# Substitutions in a nanobody against a DUF1127 protein

The target is a small DUF1127 domain-containing protein from the bacterial family Methylocystaceae. The site combines an arginine-rich loop near the start of the chain with a helical surface that carries charged, polar and hydrophobic side chains.

Target sequence: MLCTTRTPRRRVRQVSTLDAMTESLRGLRARQDCVTEDDLKREGFTSAELAAHGEEARARVRRLEHAQAH

Starting nanobody (VHH): QVQLVESGGGLVQAGGSLRLSCAASGRTDSISAIGWFRQAPGKEREIVGAIKWRAGITYYADSVRGRVTISRDYAQNTVYLQMNSLKPEDTAVYYCAADRRRNPRIPEDPSKYDYWGQGTQVTVSS

Backbone model:
């Protein structure tokens, strides 16, 4: 049986752009199936930051979601 | 334009719990984060914690870590501050404030918040 906890992630501080992007993506994914670059821009990430970190942030979230789904 | 109204303040004994509400109205789609601040008599306004409006990521100041929880009711555009294990030192006027900047990090400085509620008094007796 798969059990997913939906408690908002508590964090004290977010120091790296990649970490912040990963957390924002996780948060948005909890509420919507598709998170676009425009959604992340609305969170405050620049196009340069998305280009630099977007693929890795999405990969991190996919790995975390697969670990939780099983 | 965003309007914020706090409620839920009052008198509570030490060790007790209290839930504050911040009801947002107006252009709520423009909100990036809601911060909870407090100001005790003779002191400067300080952040208690905050929540990113859409992503739901929370931040808590060290002074309240472990005793408070911030959450949002997306249907009612309301943010809650649940406070547990209250101490007399928590006595203050509590404010919610809205930041509209697109910033992936939550601002801790009150001057970064554009809209403020009127405040609700919380008094913790020993």
């Amino acid at each position: 049986m798969l059990c997913t906890t939906r408690t908002p992630r508590r964090r004290v501080r977010q120091v790296s752009t990649l970490d912040a992007m990963t957390e924002s993506l996780r948060g948005l994914r909890a509420r919507q199936d598709c998170v676009t670059e425009d959604d992340l821009k609305r969170e405050g990430f620049t196009s340069a930051e998305l280009a630099a970190h977007g693929e890795e942030a999405r990969a991190r979230v996919r790995r975390l979601e697969h670990a939780q789904a099983h | 334009q965003v309007q914020l109204v706090e409620s839920g303040g009052g008198l509570v004994q030490a060790g007790g719990s209290l839930r504050l509400s911040c009801a947002a109205s107006g252009r709520t789609d423009s909100i990036s984060a809601i911060g909870w601040f407090r100001q005790a008599p003779g002191k400067e306004r300080e952040i208690v914690g905050a929540i990113k409006w859409r992503a739901g990521i929370t931040y808590y100041a060290d002074s309240v870590r472990g005793r408070v929880t911030i959450s949002r009711d997306y249907a009612q555009n309301t943010v809650y501050l649940q406070m547990n294990s209250l101490k007399p030192e928590d006595t203050a006027v509590y404010y919610c404030a809205a930041d509209r900047r697109r910033n992936p990090r939550i601002p801790e400085d009150p001057s970064k918040y554009d809209y403020w509620g009127q405040g609700t008094q919380v008094t913790v007796s020993s």

All the structures and binding effects described here come from computational prediction, not from laboratory measurement. Residues are numbered sequentially along each chain, without an antibody numbering scheme.

The starting nanobody meets the target mainly through two of its binding loops, CDR2 and CDR3. Each candidate carries one substitution and is compared with the parent sequence, meaning the best design up to that point.

Candidate 1 changes A to S at position 55, in CDR2. Predicted affinity falls. In the parent sequence, the alanine's methyl group rests against the target's S24 and L28. Serine adds a hydroxyl, which may be less welcome beside a leucine, but the model cannot place this candidate reliably, so there are no new contacts to check that idea against. Alanine stays.

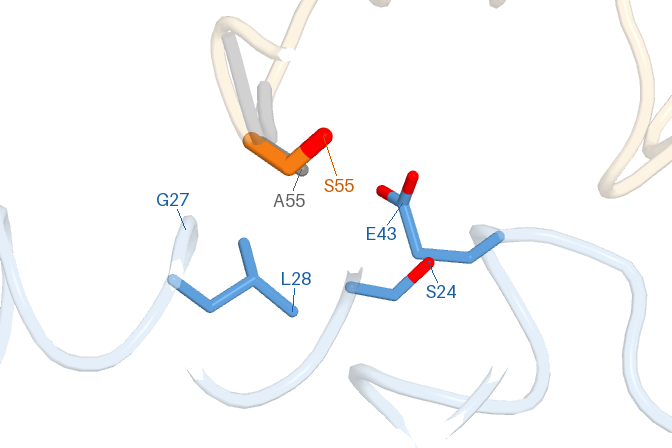
A to S at position 55, overlaid on the parent's pose, with the old side chain in gray, the new one in orange and target residues S24, G27, L28 and E43 in blue. Each close-up shows one of several predicted models, with close polar atoms joined by dashes; the discussion ignores those that don't recur across predictions.

Candidate 2 changes R to P at position 54, also in CDR2. By the model, it is far less likely to bind. The arginine lies against the target's L28 and R42, forms salt bridges with D39 and E43, and hydrogen bonds through its backbone to R31. The proline version yields no trustworthy pose. Proline both removes the charged side chain and restricts the backbone, so a distorted loop is one possible cause. The substitution is dropped.

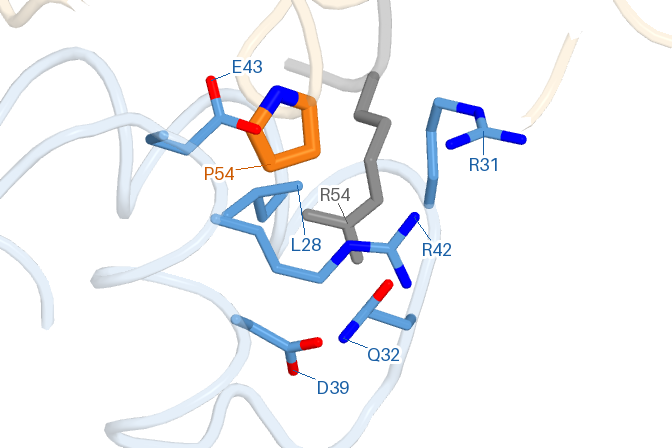
R to P at position 54, overlaid on the parent's pose, with target residues L28, R31, D39, R42 and E43.

Candidate 3 changes Y to N at position 59, in CDR2. Predicted affinity rises. The tyrosine leans on V12 and R13 in the target's loop, while asparagine keeps the V12 contact and hydrogen bonds to the backbone of R13. Elsewhere, the binder's I47 now meets V12, and its D62 and E108 both hydrogen bond to the backbone of the target's R11, although E108 gives up a salt bridge with R13. The smaller side chain seems to let the target's loop settle along the nanobody. This becomes the parent sequence.

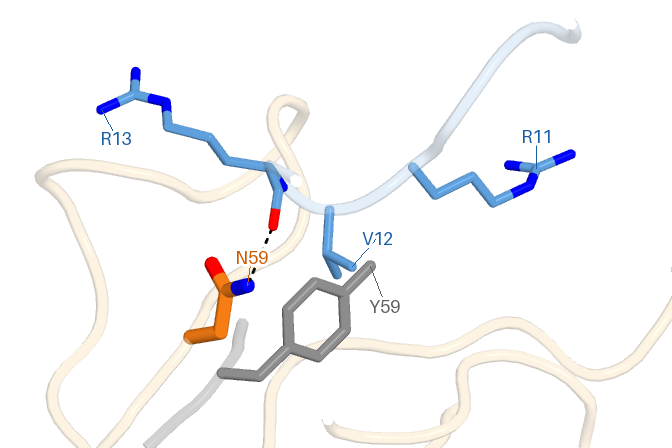
Y to N at position 59, beside target residues R11, V12 and R13.

Candidate 4 changes N to D at position 59. It is less likely to bind, by the model. Aspartate makes the same contact with the target's V12 and the same bond to the R13 backbone, and the binder's A61 even gains a contact with R11, so the contacts do not explain the loss. One possibility is that a charged group pays more than a neutral amide for shedding water here. N59 is kept.

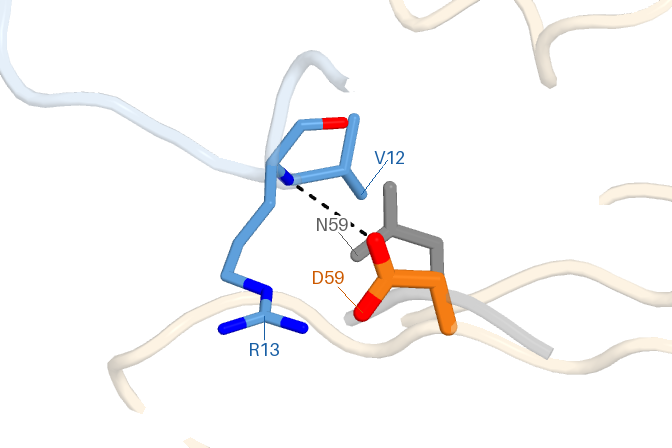
N to D at position 59, with target residues V12 and R13.

Candidate 5 changes I to S at position 57, in CDR2. The model makes this one more likely to bind. Isoleucine presses on the target's E23 and S24, whereas serine only grazes E23. No new bond accounts for the gain, but a small hydroxyl side chain may suit these two polar neighbours better than a branched hydrocarbon does. S57 joins N59 in the parent sequence.

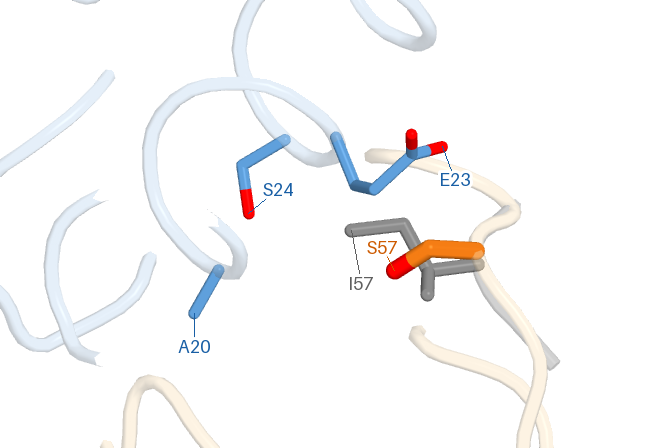
I to S at position 57, near target residues A20, E23 and S24.

Candidate 6 changes N to G at position 103, in CDR3. Predicted affinity falls sharply. Both residues make only glancing contact with the target's E43 and G44, so the interface offers no direct explanation. Glycine gives a backbone much more freedom, and the asparagine may be helping to hold CDR3 in shape. N103 remains.

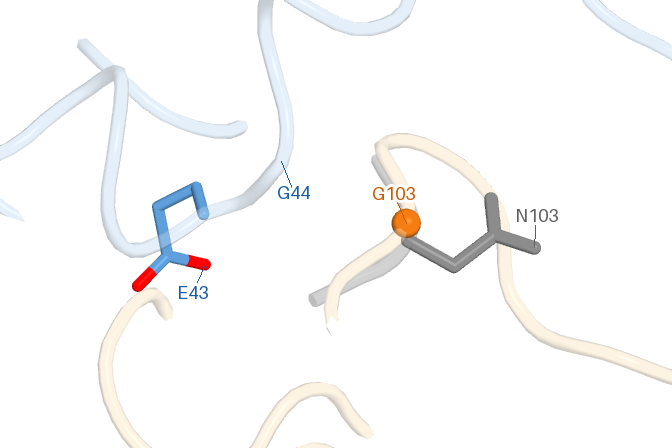
N to G at position 103, with target residues E43 and G44.

Candidate 7 changes R to Y at position 54. Predicted affinity is about the same. Tyrosine keeps the backbone hydrogen bond to the target's R31 and the contact with R42, but loses the L28 contact and the salt bridges to D39 and E43. In return, R42 no longer has positive charge close by from binder position 54 or 102, and the binder's A55 reaches E43. These effects may cancel. The salt bridges look dispensable, which suggests that proline's problem lies in the backbone. The parent sequence is unchanged.

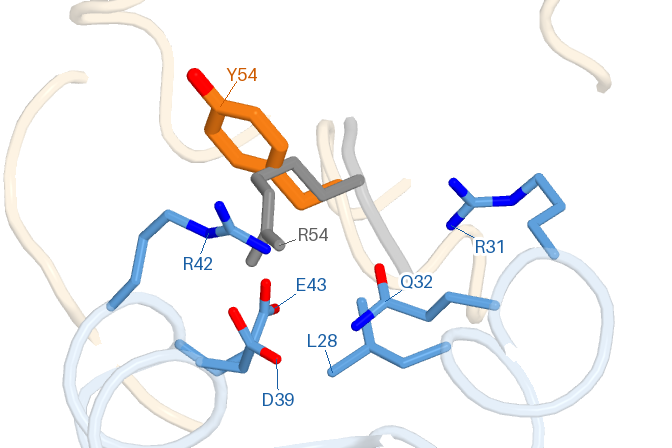
R to Y at position 54, among target residues L28, R31, D39, R42 and E43.

Candidate 8 changes K to I at position 52, in CDR2. The result is a steep fall in predicted affinity. Lysine holds the target's E43 in two ways, with a salt bridge to its side chain and a hydrogen bond to its backbone. Isoleucine's side chain can form neither and hardly reaches E43. Unlike the charge pairing at position 54, this interaction appears to be an anchor, and K52 is retained.

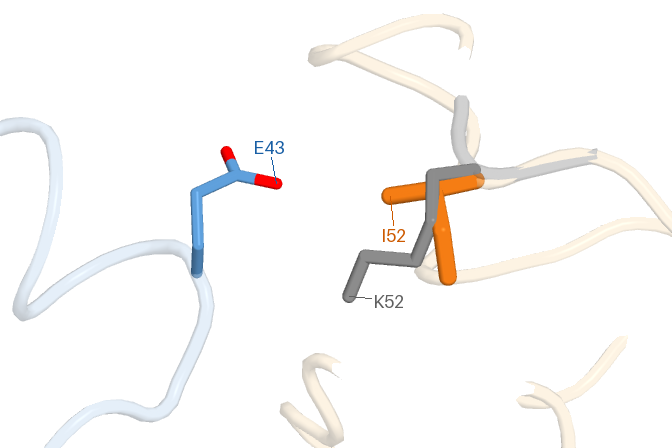
K to I at position 52, opposite target residue E43.

Candidate 9 changes G to W at position 56, in CDR2. By the model, binding becomes less likely. Glycine has no lasting contact with the target, while tryptophan lies against R31. An aromatic ring beside an arginine is often favorable, so the cost probably arises elsewhere, perhaps in a loop turn that glycine adopts more easily. The tryptophan is not carried forward.

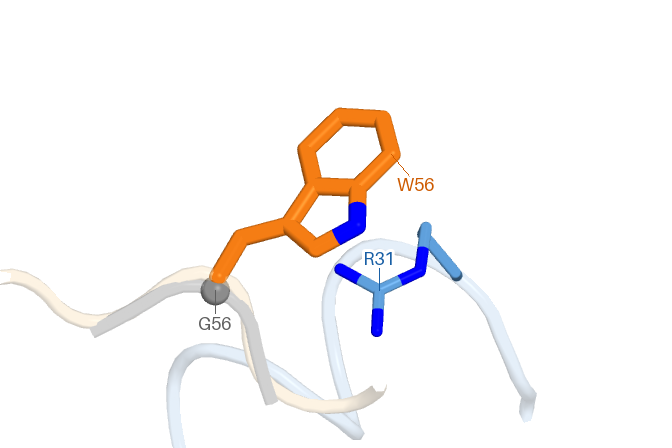
G to W at position 56, with target residue R31.

Candidate 10 changes A to H at position 55. Predicted affinity falls a long way. In the current parent, alanine rests on just the target's S24. Histidine touches S24, G27, L28 and E43, and hydrogen bonds to S24 and E43. However, the binder's K52 loses its bond to the E43 backbone, and R54 loses its backbone bond to R31. The ring seems to wedge its neighbours out of place, making new contacts at the expense of more valuable ones. Alanine stays.

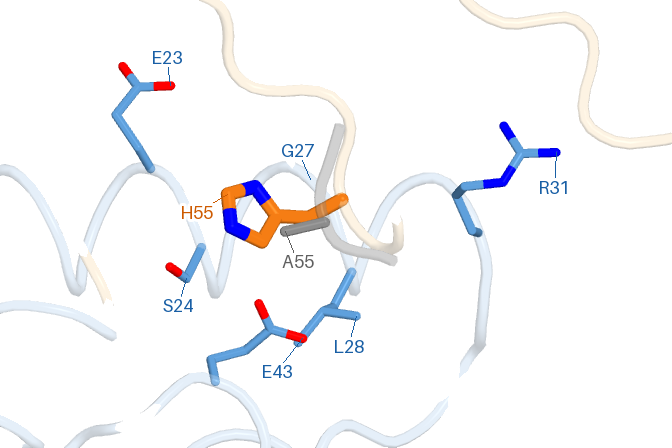
A to H at position 55, with target residues S24, G27, L28, R31 and E43.

Candidate 11 changes K to N at position 52. It is much less likely to bind, by the model. No dependable pose emerges, so its contacts are unknown. Asparagine can hydrogen bond, but it is neutral and shorter than lysine, and is unlikely to reproduce the double hold on the target's E43. Together with the isoleucine result, this suggests that the position needs reach and positive charge. The parent keeps K52.

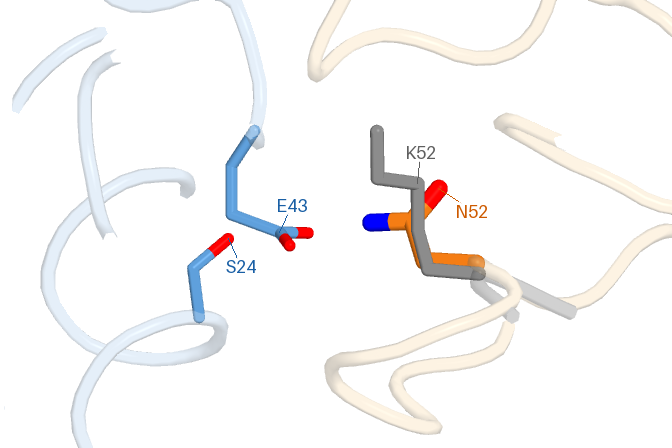
K to N at position 52, overlaid on the parent's pose, with target residues S24 and E43.

Candidate 12 changes P to Y at position 104, in CDR3. Here predicted affinity rises. Proline sits against the target's G44 and F45. Tyrosine keeps F45, extends to T17 and A20, and hydrogen bonds to T17, while the binder's R105 loses its own bond to that threonine. Position 104 also gains a backbone-to-backbone hydrogen bond with the target's E43, plausibly through the amide hydrogen that proline lacks. Both the ring and the backbone may therefore contribute. Y104 enters the parent sequence.

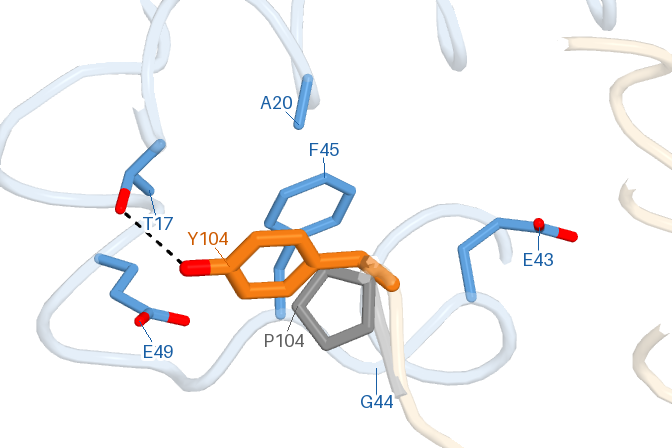
P to Y at position 104, with target residues T17, A20, E43, G44 and F45.

Candidate 13 changes A to S at position 55, this time alongside N59, S57 and Y104. Predicted affinity holds roughly level. Serine keeps alanine's contacts with the target's S24 and L28 and turns a packing contact with E43 into a hydrogen bond. The binder's K52 and Y104 also gain packing against E43 and G44, respectively. The new bond may only repay the cost of burying a hydroxyl. Candidate 1 fares worse with the same substitution, so the surrounding sequence appears to matter. A55 stays.

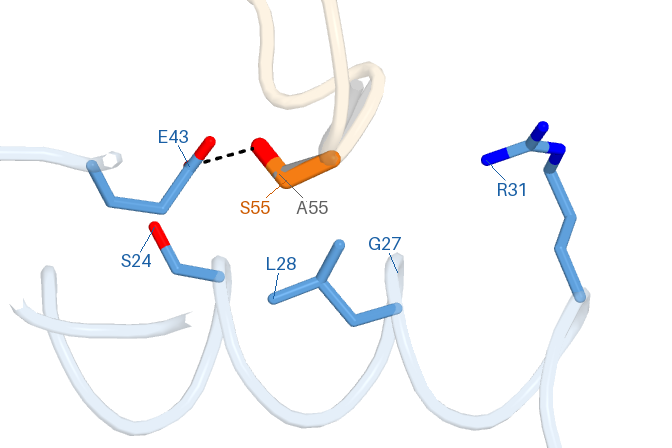
A to S at position 55, near target residues S24, G27, L28, R31 and E43.

Candidate 14 changes R to Q at position 102, in CDR3. The model finds it about as likely to bind as the parent sequence. Both side chains lie against the target's R42. Removing a positive charge near an arginine might be expected to help, but in this parent the two charges are not close, so there may be little repulsion to relieve. The substitution is not adopted.

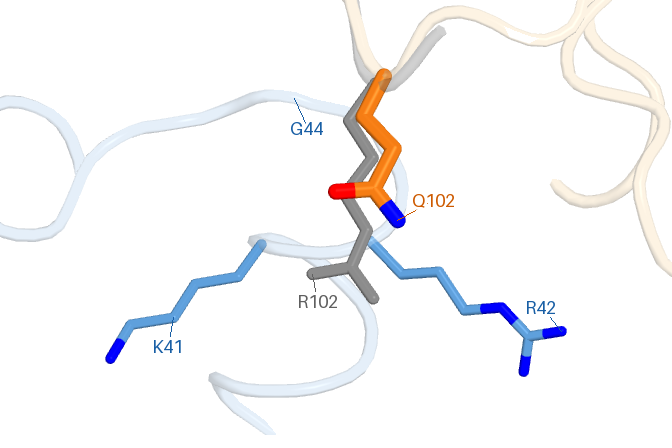
R to Q at position 102, beside target residues K41, R42 and G44.

Candidate 15 changes R to K at position 54. There is little change in predicted affinity. Lysine keeps the backbone hydrogen bond to the target's R31 and still places a positive charge near R42, while its packing shifts from R42 to L28. Arginine, tyrosine and lysine all share that backbone bond, which may matter more than the side chain does. R54 is kept.

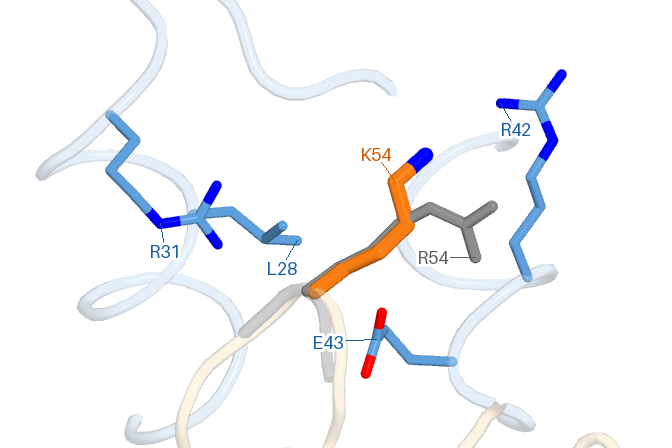
R to K at position 54, with target residues L28, R31, R42 and E43.

Candidate 16 changes E to N at position 108, in CDR3. Predicted affinity falls heavily. Glutamate lies along the target's R10, R11 and V12 and hydrogen bonds to the backbone of the last two. Asparagine trades all this for a hydrogen bond to R13, and the binder's N59 loses its bond to the R13 backbone. Glutamate's length and negative charge probably help to hold this positively charged loop in place. E108 remains.

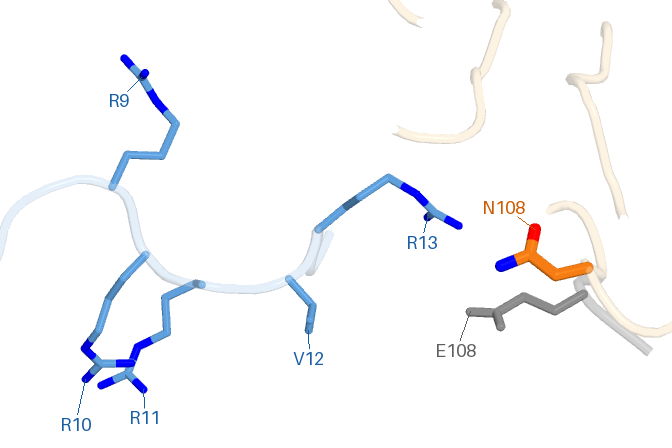
E to N at position 108, with target residues R9, R10, R11, V12 and R13.

The best design overall is candidate 12, which combines Y to N at position 59, I to S at position 57 and P to Y at position 104. By the model, it is far more likely to bind than the starting nanobody, although confidence in its predicted interface is only moderate.

Final sequence: QVQLVESGGGLVQAGGSLRLSCAASGRTDSISAIGWFRQAPGKEREIVGAIKWRAGSTNYADSVRGRVTISRDYAQNTVYLQMNSLKPEDTAVYYCAADRRRNYRIPEDPSKYDYWGQGTQVTVSS

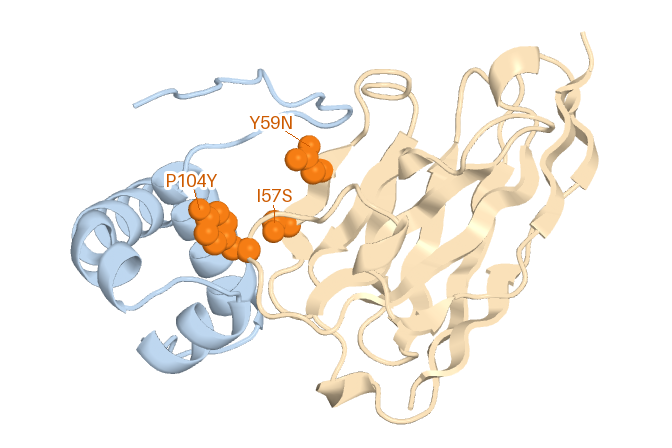
The whole final complex, with the target in pale blue, the binder in pale orange and the side chains that differ from the start as orange spheres.

On the target's helical surface, the predictions favor a lysine at binder position 52 to hold E43, and a tyrosine at 104 to span T17, A20 and F45. They prefer small residues in the middle of CDR2: alanine at 55 (or serine, in the final design), glycine at 56 and serine at 57. Position 54 accepts arginine, lysine or tyrosine, each with its backbone bonded to the target's R31, and position 102 accepts arginine or glutamine.

Along the target's loop from R10 to R13, the predictions favor side chains that hydrogen bond to the backbone, namely a neutral asparagine at binder position 59 and a glutamate at 108. They argue against aspartate at 59, asparagine at 108, shorter uncharged residues at 52 and bulk at 55 to 57. They also disfavor proline at 54 and glycine at 103, both of which probably disturb the shape of the binding loops.